The starting design was a 115-residue nanobody (VHH) set against two helical stretches of its target, a nuclear transport factor 2 family protein from Devosia sp. All structures and binding outcomes described here were computed rather than measured.

Target sequence: MSAPLNEEAGIAAVLEGERARLRAFCSGDVALLDQLLSDELTYTHSNGMTEGKAPFLERLAAGGVRFANGKVSEASVRLLGDVAIYNGRFSLTVIAAGREAHLDSRQLSVWQRNLDGQWQQIATASSRIPPEPS

Starting design: QVQLVESGGGLVQAGGSLRLSCAASGFTSSPTFMAWYRQAPGKEREWVAAIFLASGSEKYADSVKGRFTISRDNAKNTVYLQMNSLKPEDTAVYYCYVSAGRGYWGQGTQVTVSA

Predicted structure:
């Protein structure tokens, strides 16, 4: 029993997944992230640190750094069957130790449709876009 | 079938204590973490506390740090939330969440803290 692959629906699901992931990152919603992220996730942060899903969720739940004003732009998705390649840009405010900083990054991520038909992120990496000189 | 059953909610005066429990059964995958969330009327559900099974680490939202303690019974897949020094702003429905291959939610238990 298989339904025809709907390319438009898959693209929309991955685009919404990236928006939802950024919202969850900003709200600290560990359960939403748990559902969006694969147990096989490799997460490379903009500072070069790489970790799996469980250490990432544990660190986010610790609450020492907060994030706000997350936005996604310049997004594109290419489907390769049950795998999708996402390219995009995200920005957010990082709040730590009473200070604010702006993070602006380009992101490449890979999503896969699981056995339940849900798309989950299986790999991501991002690279910071340097701020303009002032 | 997976079942999460919360209990221990109720009405309590500010400064009081309650102990919530969440009995989890029916999993085919080992849990990765167990957590408590809460939702006050008209507000979004918010994370309260989590226990991560691989590391044994306990994590808390800033609003409950020092007042609430999460714990678990390893033999029974049961997670607890000891809530001390309760405040009216802690009034909410408290939900258990278990990550075990996928995410599962309990039905919720009401906690009401009167001034």
């Amino acid at each position: 029993m298989s339904a025809p692959l709907n390319e438009e629906a898959g693209i929309a699901a991955v685009l919404e997944g990236e928006r939802a992931r950024l919202r969850a990152f900003c709200s600290g919603d560990v359960a939403l992230l748990d559902q969006l992220l694969s147990d096989e996730l490799t997460y490379t942060h903009s500072n070069g640190m790489t970790e799996g899903k469980a250490p990432f969720l544990e660190r986010l739940a610790a609450g020492g750094v907060r994030f706000a004003n997350g936005k996604v732009s310049e997004a594109s998705v290419r489907l390769l069957g049950d795998v999708a390649i996402y390219n995009g840009r995200f920005s957010l405010t990082v709040i730590a130790a009473g200070r604010e900083a702006h993070l602006d990054s380009r992101q490449l991520s890979v999503w896969q449709r699981n056995l339940d038909g849900q798309w989950q992120q299986i790999a991501t990496a991002s690279s910071r876009i340097p701020p303009e000189p002032s | 079938q997976v079942q999460l059953v919360e209990s221990g909610g109720g009405l309590v005066q500010a400064g009081g204590s309650l102990r919530l429990s969440c009995a989890a059964s029916g999993f085919t995958s080992s849990p990765t973490f167990m957590a408590w969330y809460r939702q006050a009327p008209g507000k979004e559900r918010e994370w309260v506390a989590a226990i991560f099974l691989a590391s044994g680490s306990e994590k808390y939202a800033d609003s409950v740090k020092g007042r609430f303690t999460i714990s678990r019974d390893n033999a029974k897949n049961t997670v607890y939330l000891q809530m001390n020094s309760l405040k009216p702003e802690d009034t909410a429905v408290y939900y258990c969440y278990v990550s075990a291959g996928r995410g599962y939610w309990g039905q919720g238990t009401q906690v009401t803290v009167s001034a």

Residues are numbered sequentially along each chain, not by an antibody scheme. At the first stretch, binder F33 in CDR1 lay against target V30 and D34. In CDR3, Y97 and S99 hydrogen-bonded to target D34, and Y97 also rested on target A31. Framework residues Y37 and W105 touched that same alanine, with Y37 bonding to the backbone of target V30 and A31.

The second stretch was covered mainly by CDR2. Binder F52 lay across target L57, E58 and A61, while binder S55 and S57 hydrogen-bonded to target E58. Binder K59 met target A61 and A62, and framework W47 also touched A61. Each variant was made from the working design, the best one so far.

## Variant 1: K59Y

Binder K59, which rested on target A61 and A62, was swapped for tyrosine. For the K59Y variant, the predicted strength of binding grew. Y59 kept both alanine contacts and also packed against target E58 and hydrogen-bonded to it, while binder F33 gained contact with target L57. Tyrosine probably suited this spot because its ring could cover small nonpolar side chains while its hydroxyl served a polar neighbor. The swap was carried forward.

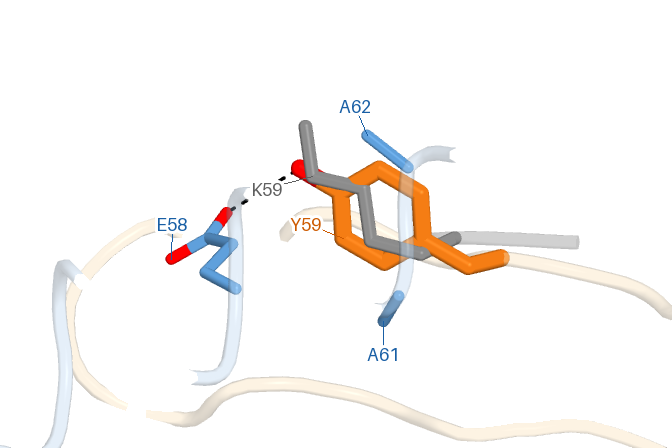
K59Y beside target E58, A61 and A62, with the old side chain gray, the new one orange and target residues blue. Throughout, dashed lines are the polar contacts of just the one model drawn; the text counts only contacts that most of the models share.

## Variant 2: Y97M

Methionine replaced binder Y97, which lay against target A31 and D34 and hydrogen-bonded to D34 and the A31 backbone. The modelled interface after Y97M was plausibly far less stable. No reliable bound arrangement emerged, and the swap was dropped. A flexible, nonpolar methionine presumably could not stand in for a flat ring bearing a hydrogen-bond donor.

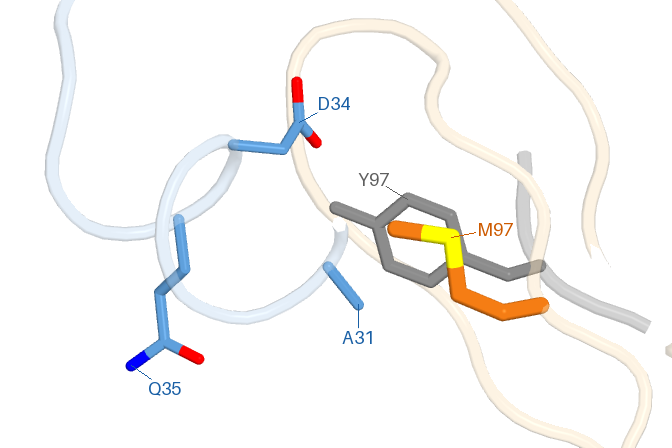
Y97M beside target A31, D34 and Q35.

## Variant 3: F52N+Y59K

Binder F52, lying across target L57, E58 and A61, became asparagine. Binder Y59, touching target E58, A61 and A62, returned to lysine. In the predictions, F52N+Y59K appeared to impair binding severely. The binder could not be placed with confidence, and the pair was discarded. Undoing K59Y probably contributed, and a small polar asparagine would cover a leucine poorly, but the two effects were not separated.

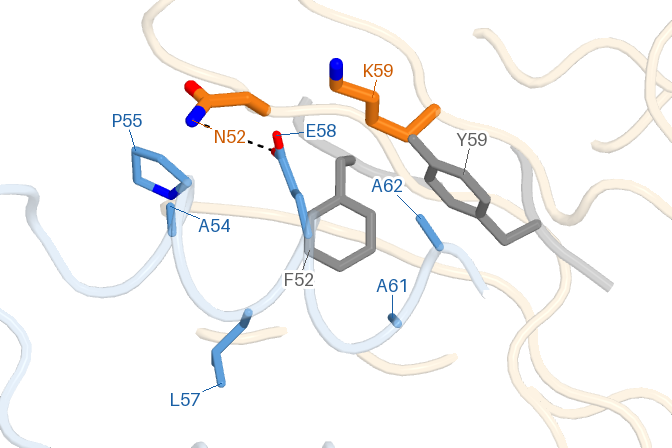
F52N+Y59K with target L57, E58, A61 and A62.

## Variant 4: Y97K

Lysine took the place of binder Y97, the partner of target A31 and D34. For this variant, the computed strength of binding shrank sharply. Its position on the target was uncertain, and Y97 stayed. Although lysine can pair with aspartate, a positive charge near target D34 apparently did not repay the loss of tyrosine's packing and hydrogen bonds.

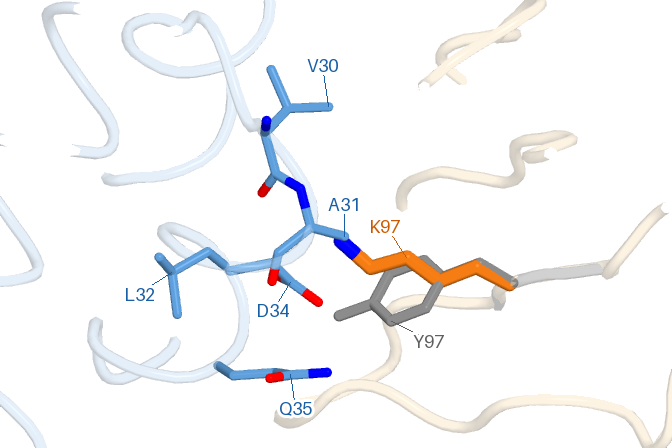
Y97K, laid onto the working design's pose, with target V30, A31, L32, D34 and Q35.

## Variant 5: T32Y+G101A

Binder T32 in CDR1, which touched target A54, became tyrosine. Binder G101 in CDR3, whose backbone hydrogen-bonded to the target loop residue D39, became alanine. The predicted interface after T32Y+G101A was plausibly about as stable as before. Y32 leaned on target K53 instead of A54, and A101 only grazed target D39. A gain may have offset a loss, or neither swap may have mattered much. The working design was unchanged.

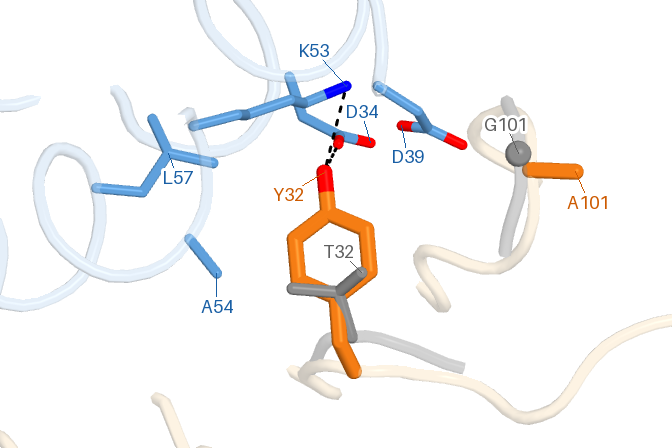
T32Y+G101A with target D34, D39, K53, A54 and L57.

## Variant 6: T32I+S55T

Isoleucine replaced binder T32 against target A54, and threonine replaced binder S55, which hydrogen-bonded to target E58. T32I+S55T appeared to improve predicted binding. I32 still touched target A54, while T55 kept the hydrogen bond and also packed against target E58. Threonine's extra methyl group may have filled space beside the glutamate, and isoleucine may have been a better nonpolar partner for alanine. Neither could be credited alone, and both entered the working design.

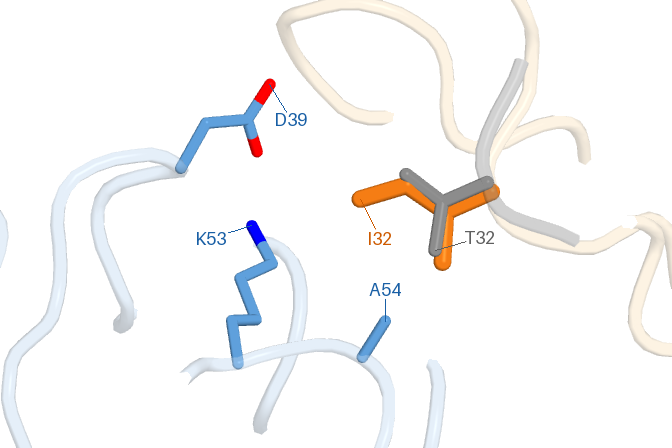
T32I with target D39, K53 and A54.

## Variant 7: F52H+Y59F

Binder F52, over target L57, E58 and A61, became histidine. Binder Y59, bonded to target E58 and resting on A61 and A62, became phenylalanine. For the F52H+Y59F variant, the expected strength of binding fell steeply. No dependable complex was obtained, and neither swap was kept. Both positions remained aromatic, so rings alone seemed insufficient. Histidine's polarity, the missing hydroxyl at binder position 59, or both could have been responsible.

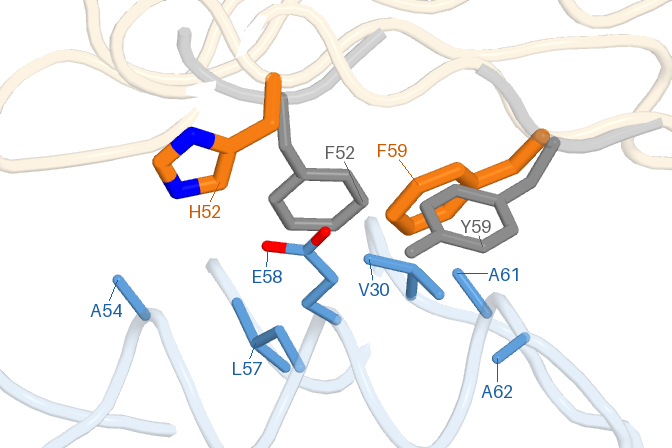
F52H+Y59F, laid onto the working design's pose, with target L57, E58, A61 and A62.

## Variant 8: Y59F+Y97E

Phenylalanine again replaced binder Y59 at target E58, A61 and A62, while glutamate replaced binder Y97 at target A31 and D34. The computed interface after Y59F+Y97E was plausibly much less stable. Its contacts could not be assigned reliably, and the variant was set aside. Glutamate would be expected to repel target D34, so this result said little about Y59F itself.

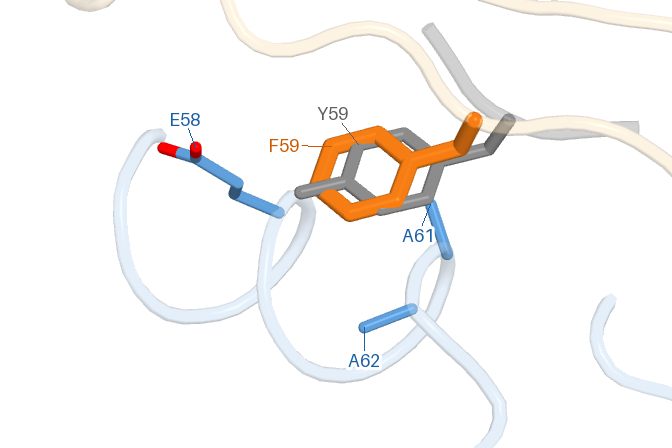
Y59F beside target E58, A61 and A62.

## Variant 9: Y97Q

Binder Y97, packed and hydrogen-bonded against target A31 and D34, was swapped for glutamine. Y97Q appeared to impair modelled binding greatly. The binder found no convincing placement, and tyrosine was retained. Glutamine can donate hydrogen bonds, but it probably lacked the reach and rigid surface that the site favored.

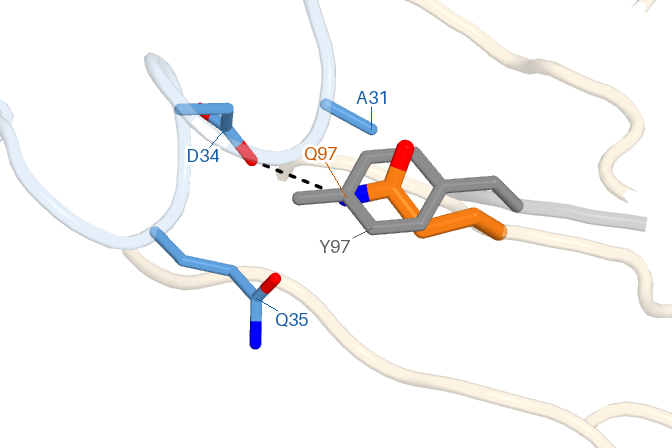
Y97Q with target A31, D34 and Q35.

## Variant 10: I32P

Proline replaced binder I32, which rested on target A54. For the I32P variant, the predicted strength of binding shrank. P32 made no lasting contact with the target. Its compact ring may have fallen short of the alanine, or its constrained backbone may have altered CDR1. The working design kept I32.

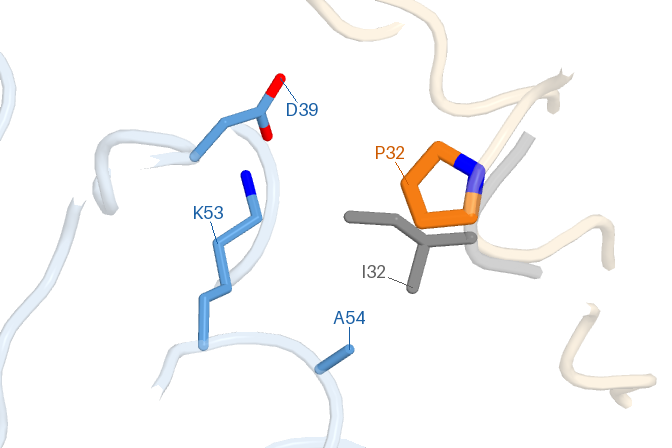
I32P with target D39, K53 and A54.

## Variant 11: S99T+G101Q

Binder S99, hydrogen-bonded to target D34, became threonine. Binder G101, by now only brushing target D39, became glutamine. The modelled interface after S99T+G101Q was plausibly far less stable. With no trustworthy arrangement to inspect, the cause remained open. An added methyl group might have crowded the bond to target D34, or losing glycine might have restricted the shape of CDR3. Both swaps were dropped.

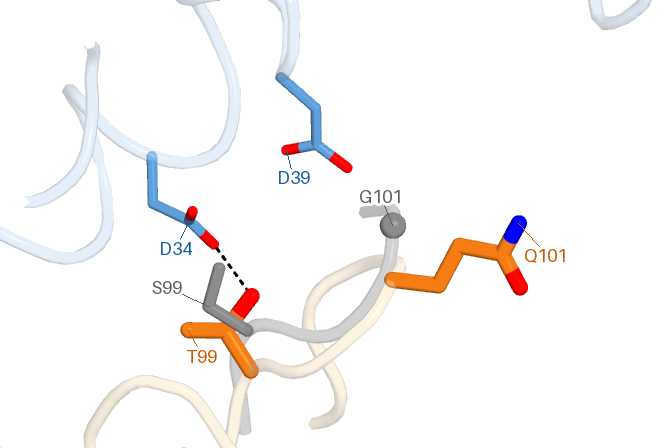
S99T+G101Q with target D34 and D39.

## Variant 12: F33Y+F52Y

Two binder phenylalanines became tyrosines: F33, which touched target V30, D34 and L57, and F52, which touched target L57, E58 and A61. F33Y+F52Y appeared to impair computed binding severely.

The binder shifted on the target. Y33 bonded to the backbone of target G28 and lay against V30 and A61, while Y52 moved to target A61, A62 and G63. Binder I32 traded target A54 for A61, and binder Y37 and W47 picked up target D29 and S27, respectively. However, binder T55 lost its hold on target E58, and neither new ring covered target L57. One or both hydroxyls probably fitted poorly on this largely nonpolar patch. The pair was not kept.

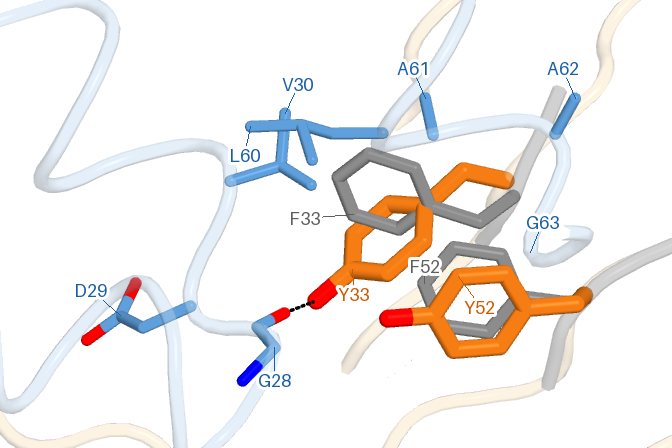
F33Y+F52Y, with the old binder laid onto the new pose, beside target G28, V30, A61, A62 and G63.

## Variant 13: Y97S

Serine replaced binder Y97 opposite target A31 and D34. For the Y97S variant, the expected strength of binding shrank greatly. The bound geometry was unresolved, and the swap was rejected. Serine retained a hydroxyl, but probably held it too close to the binder's backbone to reach tyrosine's partners, and it offered little surface for packing.

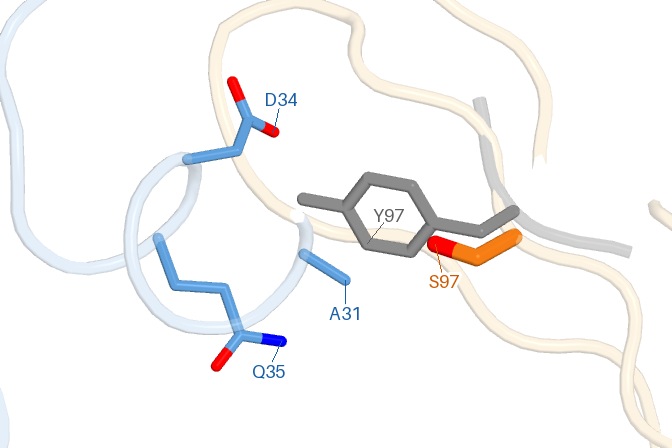
Y97S beside target A31, D34 and Q35.

## Variant 14: L53I+E58P

In CDR2, binder L53 became isoleucine and the binder's own E58 became proline. Neither had been in steady contact with the target. The predicted interface after L53I+E58P was plausibly more stable.

The new residues also made no consistent contact, but others changed. Binder I32 reached target K53, binder Y37 packed against target D29, and binder W47 regained target A61. Binder S57 lost its hydrogen bond to target E58. Direct contacts at the swapped positions could not explain the result, though either swap may have adjusted or stiffened CDR2. Both were carried forward.

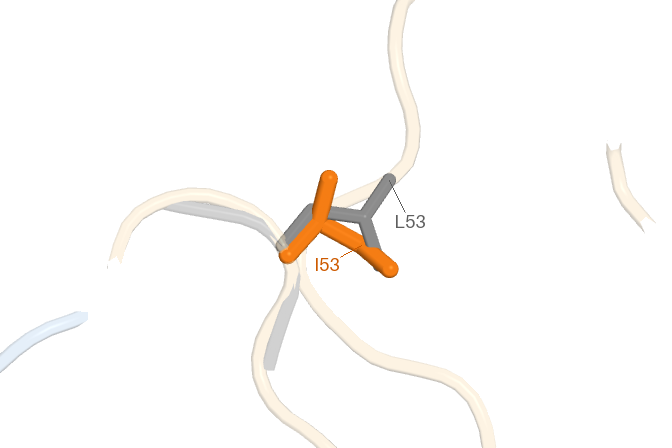
L53I in the binder, with no target residue near enough to be drawn.

## Variant 15: S57T+Y97F

Binder S57, now only grazing target E58, became threonine. Binder Y97, packed and bonded against target A31 and D34, became phenylalanine. S57T+Y97F appeared to impair predicted binding. T57 remained marginal, and F97 kept the packing but lost the hydrogen bonds. The missing hydroxyl was the likelier cause, although it was not tested alone. The setback was milder than with the nonaromatic replacements of Y97, suggesting that the ring did part of the work. Neither swap was adopted.

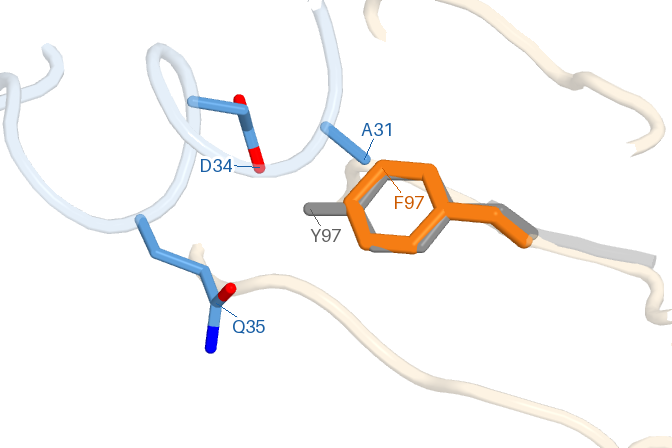
Y97F with target A31, D34 and Q35.

## Variant 16: T55S+Y59K

Binder T55 and Y59 returned to serine and lysine. Both had packed against target E58 and hydrogen-bonded to it, and Y59 had also covered target A61 and A62. For the T55S+Y59K variant, the modelled strength of binding fell sharply. S55 kept only the hydrogen bond and K59 only the alanine contacts. Binder I32 also lost target K53, and binder F33 lost target L57. A looser hold around target E58 was the likely reason, consistent with the result for K59Y alone. The working design stayed as it was.

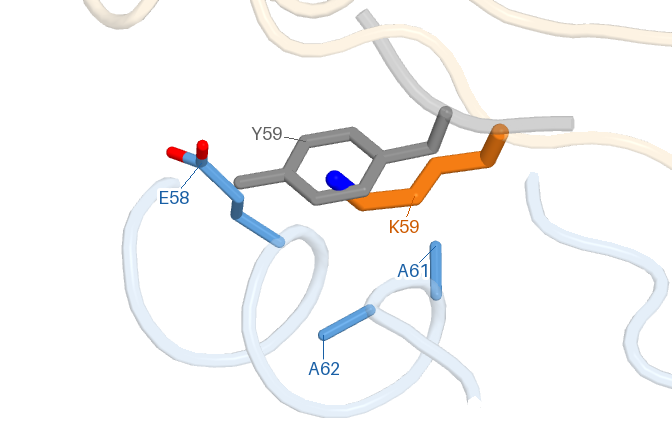
Y59K beside target E58, A61 and A62.

## The resulting design

The best design carried T32I+L53I+S55T+E58P+K59Y. Its predicted binding was far better than that of the starting design, and its interface was modelled with moderate confidence.

Final design: QVQLVESGGGLVQAGGSLRLSCAASGFTSSPIFMAWYRQAPGKEREWVAAIFIATGSPYYADSVKGRFTISRDNAKNTVYLQMNSLKPEDTAVYYCYVSAGRGYWGQGTQVTVSA

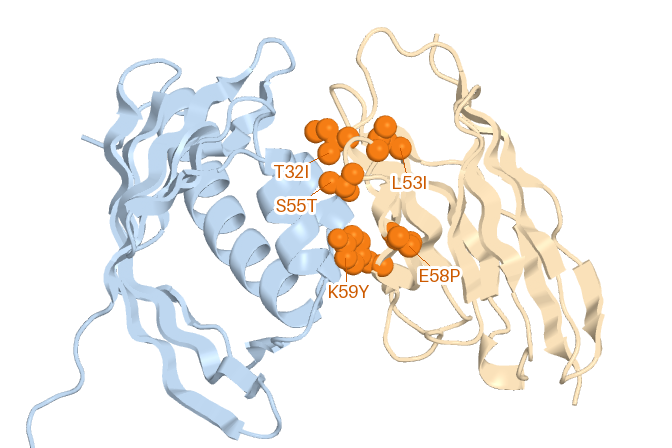
The whole final complex, with the target pale blue, the binder pale orange and side chains that differ from the start as orange spheres.

At the target's first helical stretch, the predictions favored tyrosine at binder position 97, supplying both a ring and hydrogen bonds to target A31 and D34. Binder S99 shared target D34, binder W105 touched target A31, and binder Y37 bonded to target D29 and the adjoining backbone. The framework contacts, including W47, were never varied.

At the second stretch, the predictions favored phenylalanines at binder positions 33 and 52 over target L57, and side chains that both packed and hydrogen-bonded around target E58, namely Y59 and probably T55. Binder I32 covered target K53 and A54, while binder I53 and P58 seemed, as a pair, to help indirectly.

The predictions argued against nonaromatic residues at binder position 97, proline at 32 and lysine at 59. On the weaker evidence of paired swaps, they also disfavored removing the hydroxyl of Y97, adding polarity at binder positions 33 and 52, and adding bulk at 99 and 101.